# Side-chain edits in a minibinder against shikimate kinase

A site that mixes charged side chains, exposed backbone and aromatic patches asks a binder to satisfy polar groups and cover nonpolar ones at close quarters. Shikimate kinase from Candidatus Edwardsbacteria poses this problem to a 73-residue, three-helix minibinder. All structures and outcomes here are computed, and none is measured.

Target sequence: MDLIFIYGPPASGKLTVAKKLAKLTGFKIFHNHLTFDSIAPIFDFGTPAFAETATAMRFKVFETACKYGLKGLIFTYCYDHPQDDKFVKQTIRVVAKNGGRVRFVQLYCGREELFKRVGDASRRKHGKIKSTAKLKLVLKQWDLFTPMPYGNSLKLDNTRLSPLKAAQMIRDHYKL

Starting binder: MRQLILDAIDAAIDAAEKLPDMREFLKLFRRRVRTSPQIDPEIGMHYLKDLFDDVFEGVQVLEYEAANGDDDN

Modelled complex:
Amino acid sequence: MDLIFIYGPPASGKLTVAKKLAKLTGFKIFHNHLTFDSIAPIFDFGTPAFAETATAMRFKVFETACKYGLKGLIFTYCYDHPQDDKFVKQTIRVVAKNGGRVRFVQLYCGREELFKRVGDASRRKHGKIKSTAKLKLVLKQWDLFTPMPYGNSLKLDNTRLSPLKAAQMIRDHYKL
Amino acid sequence: MRQLILDAIDAAIDAAEKLPDMREFLKLFRRRVRTSPQIDPEIGMHYLKDLFDDVFEGVQVLEYEAANGDDDN
């Protein structure tokens, strides 16, 4: 089982690339929001109970996908350096323990492009200027651009690649 | 930190105009943040990042599909 771990900032196009890659390979996509839909009615956002449950569900999906012989699973993630390093290390351990491999893809766009894409999505009839300032302040809370340090990533510049071309490069690089 | 999280959720709700299920989900999170006595600031900011990712990646899918059609997928 190959876990295709596509990481990068919000609006970097991870899900559009993941959808194209799924079509090329037949792999399933594990959407992060499916986990949150299950938890939010039960445990309050931003609490230890929420975090414990979300983490356990992600690893159980990875474990079960390996155990029951999925050919591949596509996972998209917004990696925040270094806060997510424990999660990345544990993902590698869980998948390897169950006979799988993690295949990393860094899908990046520059900081200015990120702000443009997020700002364009926030264009509203009202509150546009305040929304943009709030988004910049929030985005400064995370380091979304430093690559994860626990292996080689295929690095793809989303500002120069169509989603289909990016997916083809992932498939060819990892011989999927 | 609570107010920063609330401000960020409001911005995400604005961005999710064309994602009605996500907007309702974000309103649930906003209500929980306002009423919860036990938000850990580091956990809250960490999962806010994941929520932002879901919203803005979802918007990109909608914009891509509007420009290129579902059949090009």
């Amino acid at each position: 089982m190959d876990l295709i771990f596509i990481y990068g900032p919000p609006a970097s196009g991870k899900l559009t690339v993941a959808k194209k890659l799924a079509k090329l390979t037949g792999f399933k996509i594990f959407h992060n929001h499916l986990t949150f839909d299950s938890i939010a009615p039960i445990f309050d956002f931003g609490t230890p109970a929420f975090a414990e449950t979300a983490t356990a569900m992600r690893f159980k999906v990875f474990e079960t996908a390996c155990k029951y012989g999925l050919k591949g699973l596509i996972f998209t993630y917004c990696y925040d350096h270094p806060q997510d390093d424990k999660f990345v290390k544990q993902t590698i351990r869980v998948v390897a323990k169950n006979g799988g491999r993690v295949r990393f893809v860094q899908l990046y766009c520059g900081r200015e492009e990120l702000f443009k894409r997020v700002g364009d999505a926030s264009r509203r009839k009202h509150g546009k200027i305040k929304s943009t300032a709030k988004l910049k302040l929030v985005l400064k809370q995370w380091d979304l651009f430093t690559p994860m340090p626990y292996g080689n990533s295929l690095k793809l510049d989303n500002t120069r690649l169509s989603p289909l071309k990016a997916a083809q490069m992932i498939r060819d690089h990892y011989k999927l | 930190m609570r107010q920063l999280i609330l401000d960020a959720i409001d911005a995400a709700i604005d961005a999710a105009e064309k994602l009605p299920d996500m907007r309702e989900f974000l309103k649930l999170f906003r209500r929980r943040v306002r009423t919860s006595p036990q938000i850990d600031p580091e956990i809250g900011m960490h999962y806010l990042k994941d929520l932002f990712d879901d919203v803005f990646e979802g918007v990109q899918v909608l914009e891509y599909e509007a420009a290129n059609g579902d059949d090009d997928n």

Binder helix 1 lies against target K134 to Q141, helix 2 meets the region around target A40 and F45, and helix 3 reaches the target's P10 to L15 segment. Each variant is built on and compared with the current lead, initially the starting binder.

## D14→E and I39→T

Binder D14, in helix 1, has no stable contact with the target, while loop residue I39 rests on target G46. With both edits, the binder's predicted hold on the target loosens, and the pair is dropped.

E14 hydrogen-bonds to target S131, but T39 only grazes target F45 to T47. Poorer loop packing by the smaller, polar threonine may be responsible, although neither edit is tested alone.

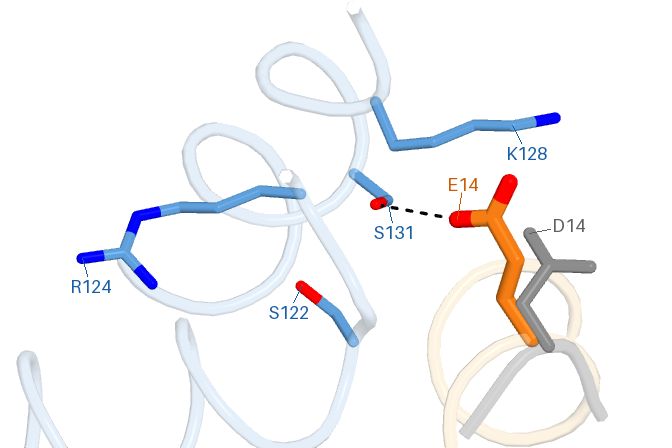
D14→E near target S122, R124, K128 and S131, with the old side chain gray, the new one orange and target residues blue. The close-ups each come from a single predicted structure, whose polar contacts are dashed; some don't hold up in repeat predictions, and the text doesn't count them.

## F29→V and R32→Q

In binder helix 2, F29 touches target A40, F45 and F50. R32 forms a salt bridge with target D44 and hydrogen-bonds to the backbone of A40 and P41. Following these edits, the target is expected to be bound better than by the current lead, and both are carried forward.

V29 touches only target F45, while Q32 hydrogen-bonds to target D44 and the backbone of A40 and F45. An amide both donates and accepts hydrogen bonds, which may suit this stretch, but the gain belongs to the pair.

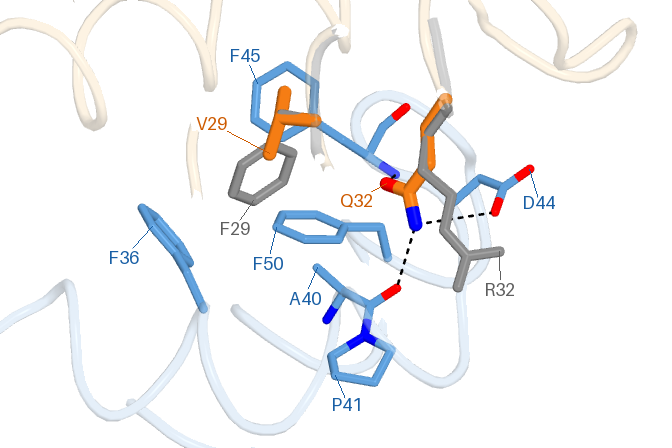
F29→V and R32→Q with target F36, A40, P41, D44, F45 and F50.

## D40→Y

Binder loop residue D40 shares a backbone-to-backbone hydrogen bond with target G46. Under D40→Y, computed affinity hardly moves, and the current lead stands.

Y40 keeps that bond and adds contact with target P48. A bond between main chains plausibly depends little on the side chain.

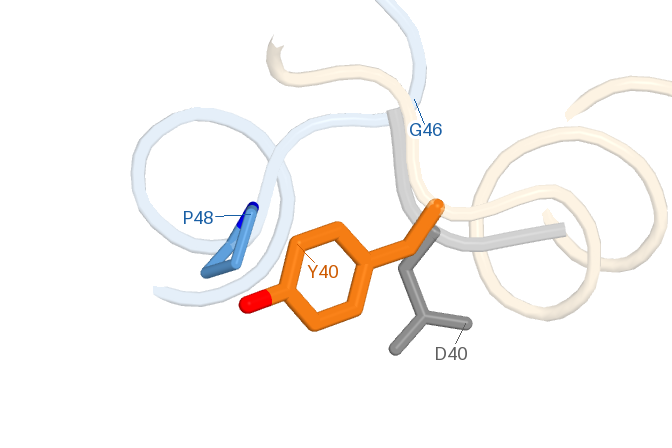
D40→Y beside target G46 and P48.

## V29→P

Binder V29 lies against target F45. In silico, V29→P should not appreciably alter affinity, and valine stays.

P29 also touches target F45, and binder L28 and V33 gain contacts nearby. Proline usually strains a helix, but a small nonpolar contact appears sufficient here.

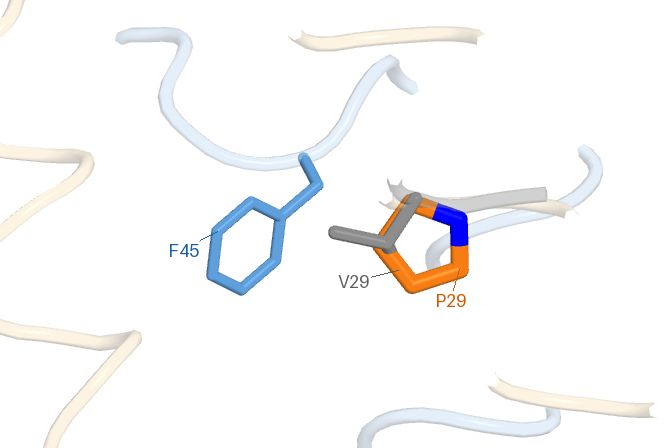
V29→P beside target F45.

## I39→L

Binder I39 sits on target G46 from the loop preceding helix 3. The I39→L edit increases predicted affinity, and this variant becomes the current lead.

L39 still covers target G46, while binder Q38 gains contact with target T47 and binder F25 loses target H33. Leucine branches farther from the backbone and may let the loop settle better, though the contacts give no clear explanation.

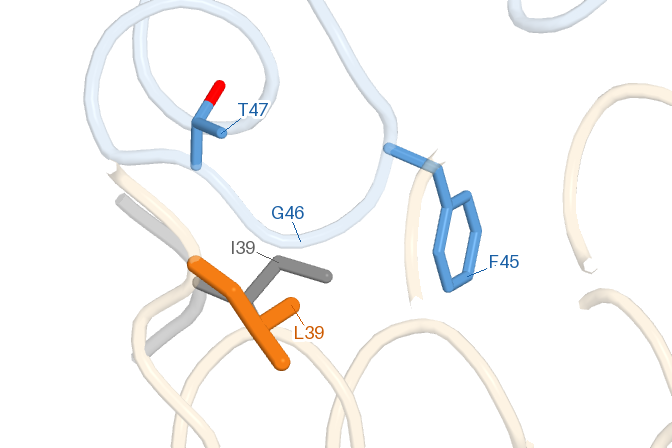
I39→L with target F45, G46 and T47.

## V61→F

Binder V61, in helix 3, contacts target L15, T16 and K19. With V61→F, the modelled hold on the target is essentially unchanged, and the edit is not kept.

F61 meets the same residues, suggesting room for a ring but little benefit from one.

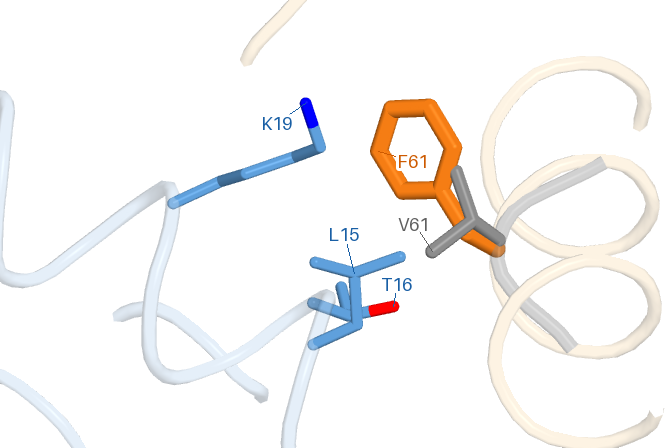
V61→F against target L15, T16 and K19.

## K49→Y

Binder K49, in helix 3, forms a salt bridge with target D84 and hydrogen-bonds to Y77 and the C78 backbone. It also lies against target C78, D80, W142 and L144. Following K49→Y, the target is predicted to be bound far worse than by the current lead, so lysine stays.

Y49 hydrogen-bonds to target Y77 and D84 and retains most of the packing, but the salt bridge and backbone bond disappear. Binder M45 and Y47 also lose hydrogen bonds to the target. A neutral phenol probably cannot replace a flexible, positive side chain beside two aspartates.

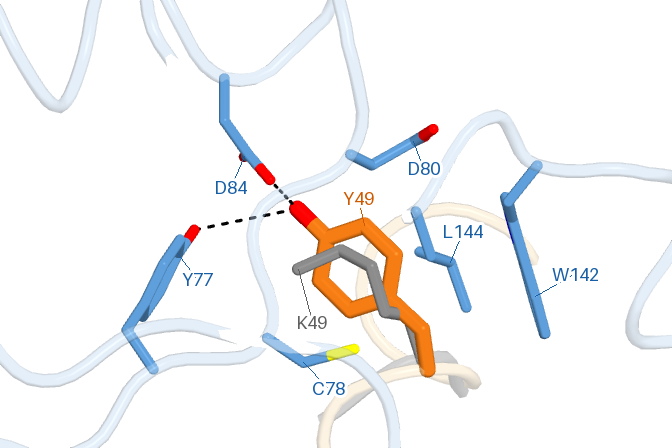
K49→Y among target Y77, C78, D80, D84, W142 and L144.

## Y47→G and D50→S

In binder helix 3, Y47 contacts target F36, F45, F50, A51 and A54, with hydrogen bonds to T55 and the A51 backbone. Binder D50 touches target F36 and pairs with R58. Under these edits, predicted affinity stays about level, and neither is adopted.

G47 scarcely reaches the target, and S50 keeps target F36 without the salt bridge. The contacts do not explain why so much loss is tolerated. Removing a partly buried charge might offset the missing ring.

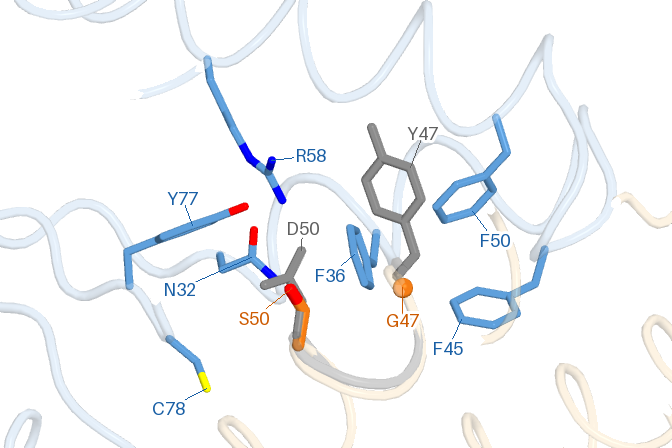
Y47→G and D50→S with target residues including F36, F45, F50 and R58.

## D50→F

Binder D50 holds its carboxylate near target R58 while lying against F36. In silico, D50→F should raise affinity for the target, and this variant becomes the current lead.

Binder F50 gives up the salt bridge and fits against target N32, F36, Y77 and C78. Binder F52 and F56 also gain contacts. This partly aromatic pocket seems to reward nonpolar burial more than charge pairing.

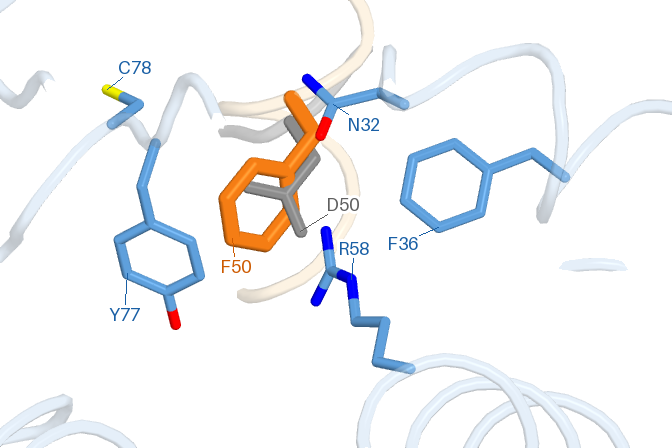
D50→F among target N32, F36, R58, Y77 and C78.

## H46→K

Binder H46, in helix 3, only brushes target Y77, Q83 and D84. The H46→K edit does not noticeably alter computed affinity, and histidine remains.

K46 rests against target Q83 but forms no salt bridge with D84, which may be why the charge adds little.

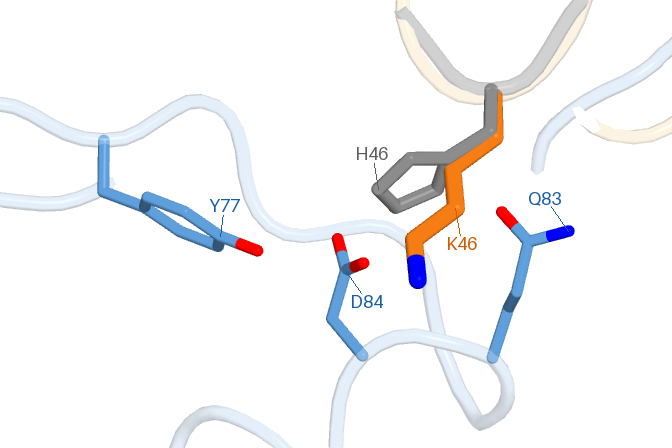
H46→K near target Y77, Q83 and D84.

## D14→T

In the current lead, binder D14 touches and hydrogen-bonds to target H126. With D14→T, the predicted hold is about the same, and the edit is set aside.

T14 contacts target R123 instead, perhaps exchanging one modest interaction for another.

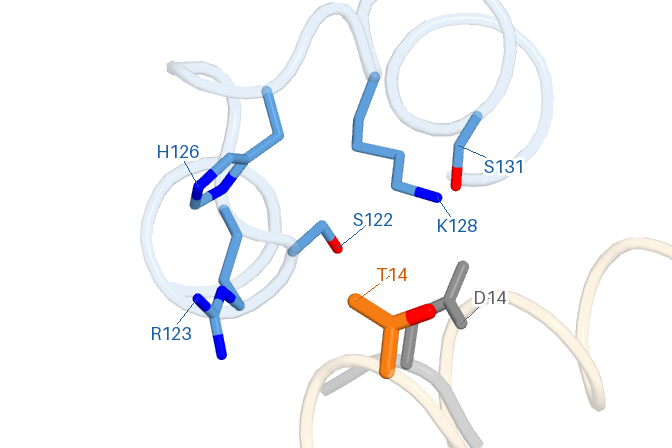
D14→T near target S122, R123, H126, K128 and S131.

## Y64→Q

Binder Y64, late in helix 3, lies on target K20 and P163. Following Y64→Q, the target is expected to be bound about as well as by the current lead, which is retained.

Q64 keeps only target P163, so the ring's contact with K20 appears to contribute little.

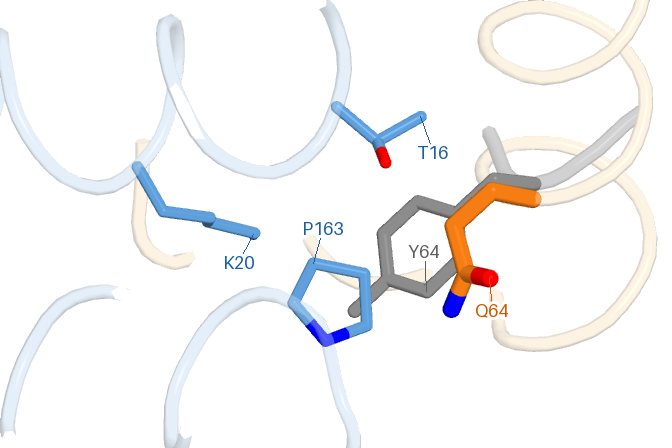
Y64→Q with target T16, K20 and P163.

## F50→W

Binder F50 occupies the pocket lined by target N32, F36, Y77 and C78. Under F50→W, modelled affinity moves downward, and phenylalanine stays.

W50 reaches target R58 but loses C78, and binder F56 loses target L135. The larger indole may be unable to sit as the phenyl ring does.

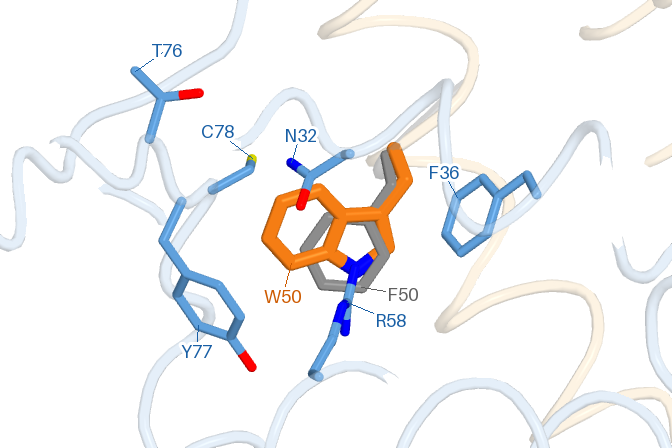
F50→W among target N32, F36, R58, T76, Y77 and C78.

## Q32→L and E65→Q

Binder Q32 hydrogen-bonds to target D44 and the backbone of A40 and F45, whereas E65, in binder helix 3, has no lasting target contact. In silico, the two edits should lower affinity, and they are not carried forward.

L32 still touches target D44, but its side chain cannot form hydrogen bonds, and Q65 remains unengaged. The lost bonds at position 32 are the likelier cause, although the edits are not separated.

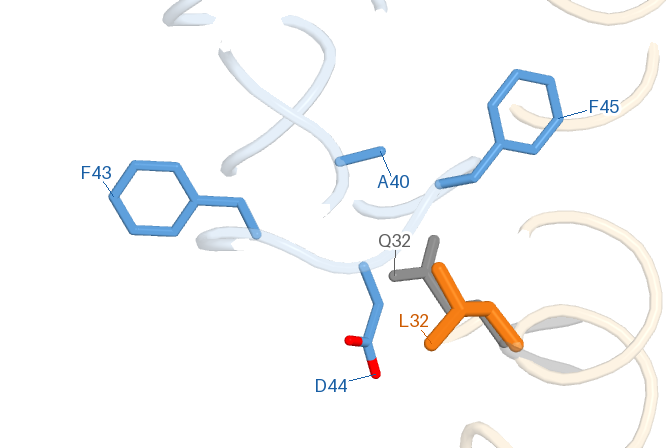
Q32→L beside target A40, F43, D44 and F45.

## K18→N

Binder K18, in the loop after helix 1, makes no persistent contact with the target. The K18→N edit leaves predicted affinity much as it is, and the current lead stands.

N18 likewise finds no partner, consistent with a position outside the interface.

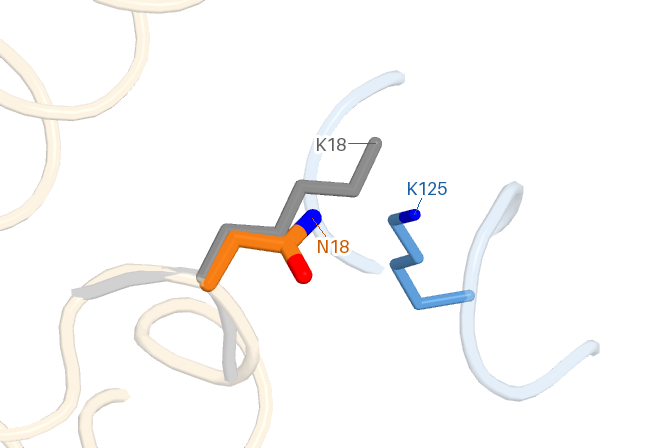
K18→N near target K125.

## F50→H

The phenyl ring of binder F50 contacts target N32, F36, Y77 and C78. With F50→H, the computed hold on the target loosens, and the edit is dropped.

H50 keeps target F36 and Y77 but loses N32 and C78. Histidine is smaller and more polar and tryptophan is bulkier, so phenylalanine probably best matches the pocket among the residues tried.

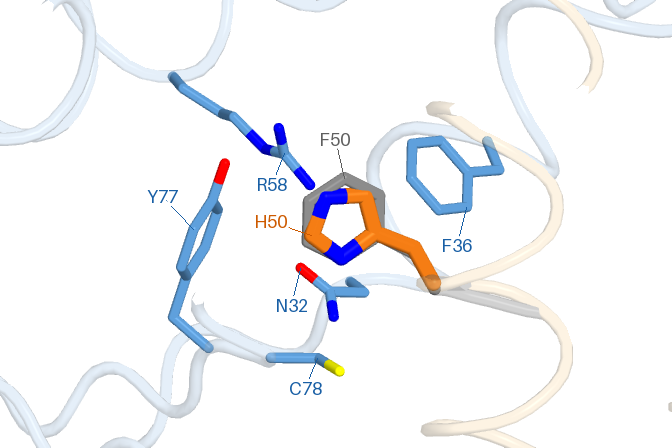
F50→H among target N32, F36, R58, Y77 and C78.

## F29→V, R32→Q, I39→L and D50→F together

The best design overall carries these four edits. It is predicted to bind far better than the starting binder, and its interface is modelled with confidence.

Final binder: MRQLILDAIDAAIDAAEKLPDMREFLKLVRRQVRTSPQLDPEIGMHYLKFLFDDVFEGVQVLEYEAANGDDDN

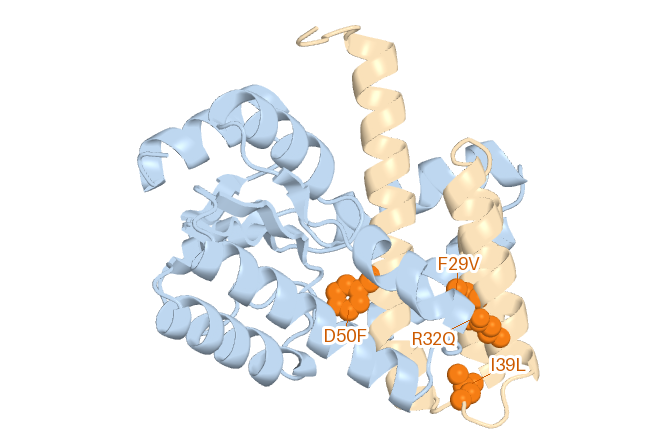
The final complex, with the target pale blue, the binder pale orange and side chains that differ from the start as orange spheres.

## What this target wants from a binder

The predictions favor a helix 3 that places a charge and a ring side by side: lysine at binder position 49 to pair with target D84, and phenylalanine at 50 against target N32, F36, Y77 and C78. Along target A40 to G46, they favor leucine at binder position 39 and a hydrogen-bonding glutamine at 32, combined with a small nonpolar residue at 29.

The models also place binder D53 and E57 against target K14, with E57 bonded to the target backbone from A11 to L15, and binder F52 and F56 on nonpolar surface. No variant tests these positions, so their importance is inferred from contacts alone. The single edits tried at binder positions 14, 18, 40, 46, 61 and 64 make little predicted difference.

Above all, the predictions argue against tyrosine at binder position 49. They also disfavor aspartate, tryptophan or histidine in place of phenylalanine at 50 and, less certainly because each comes with a second edit, leucine at 32 and threonine at 39.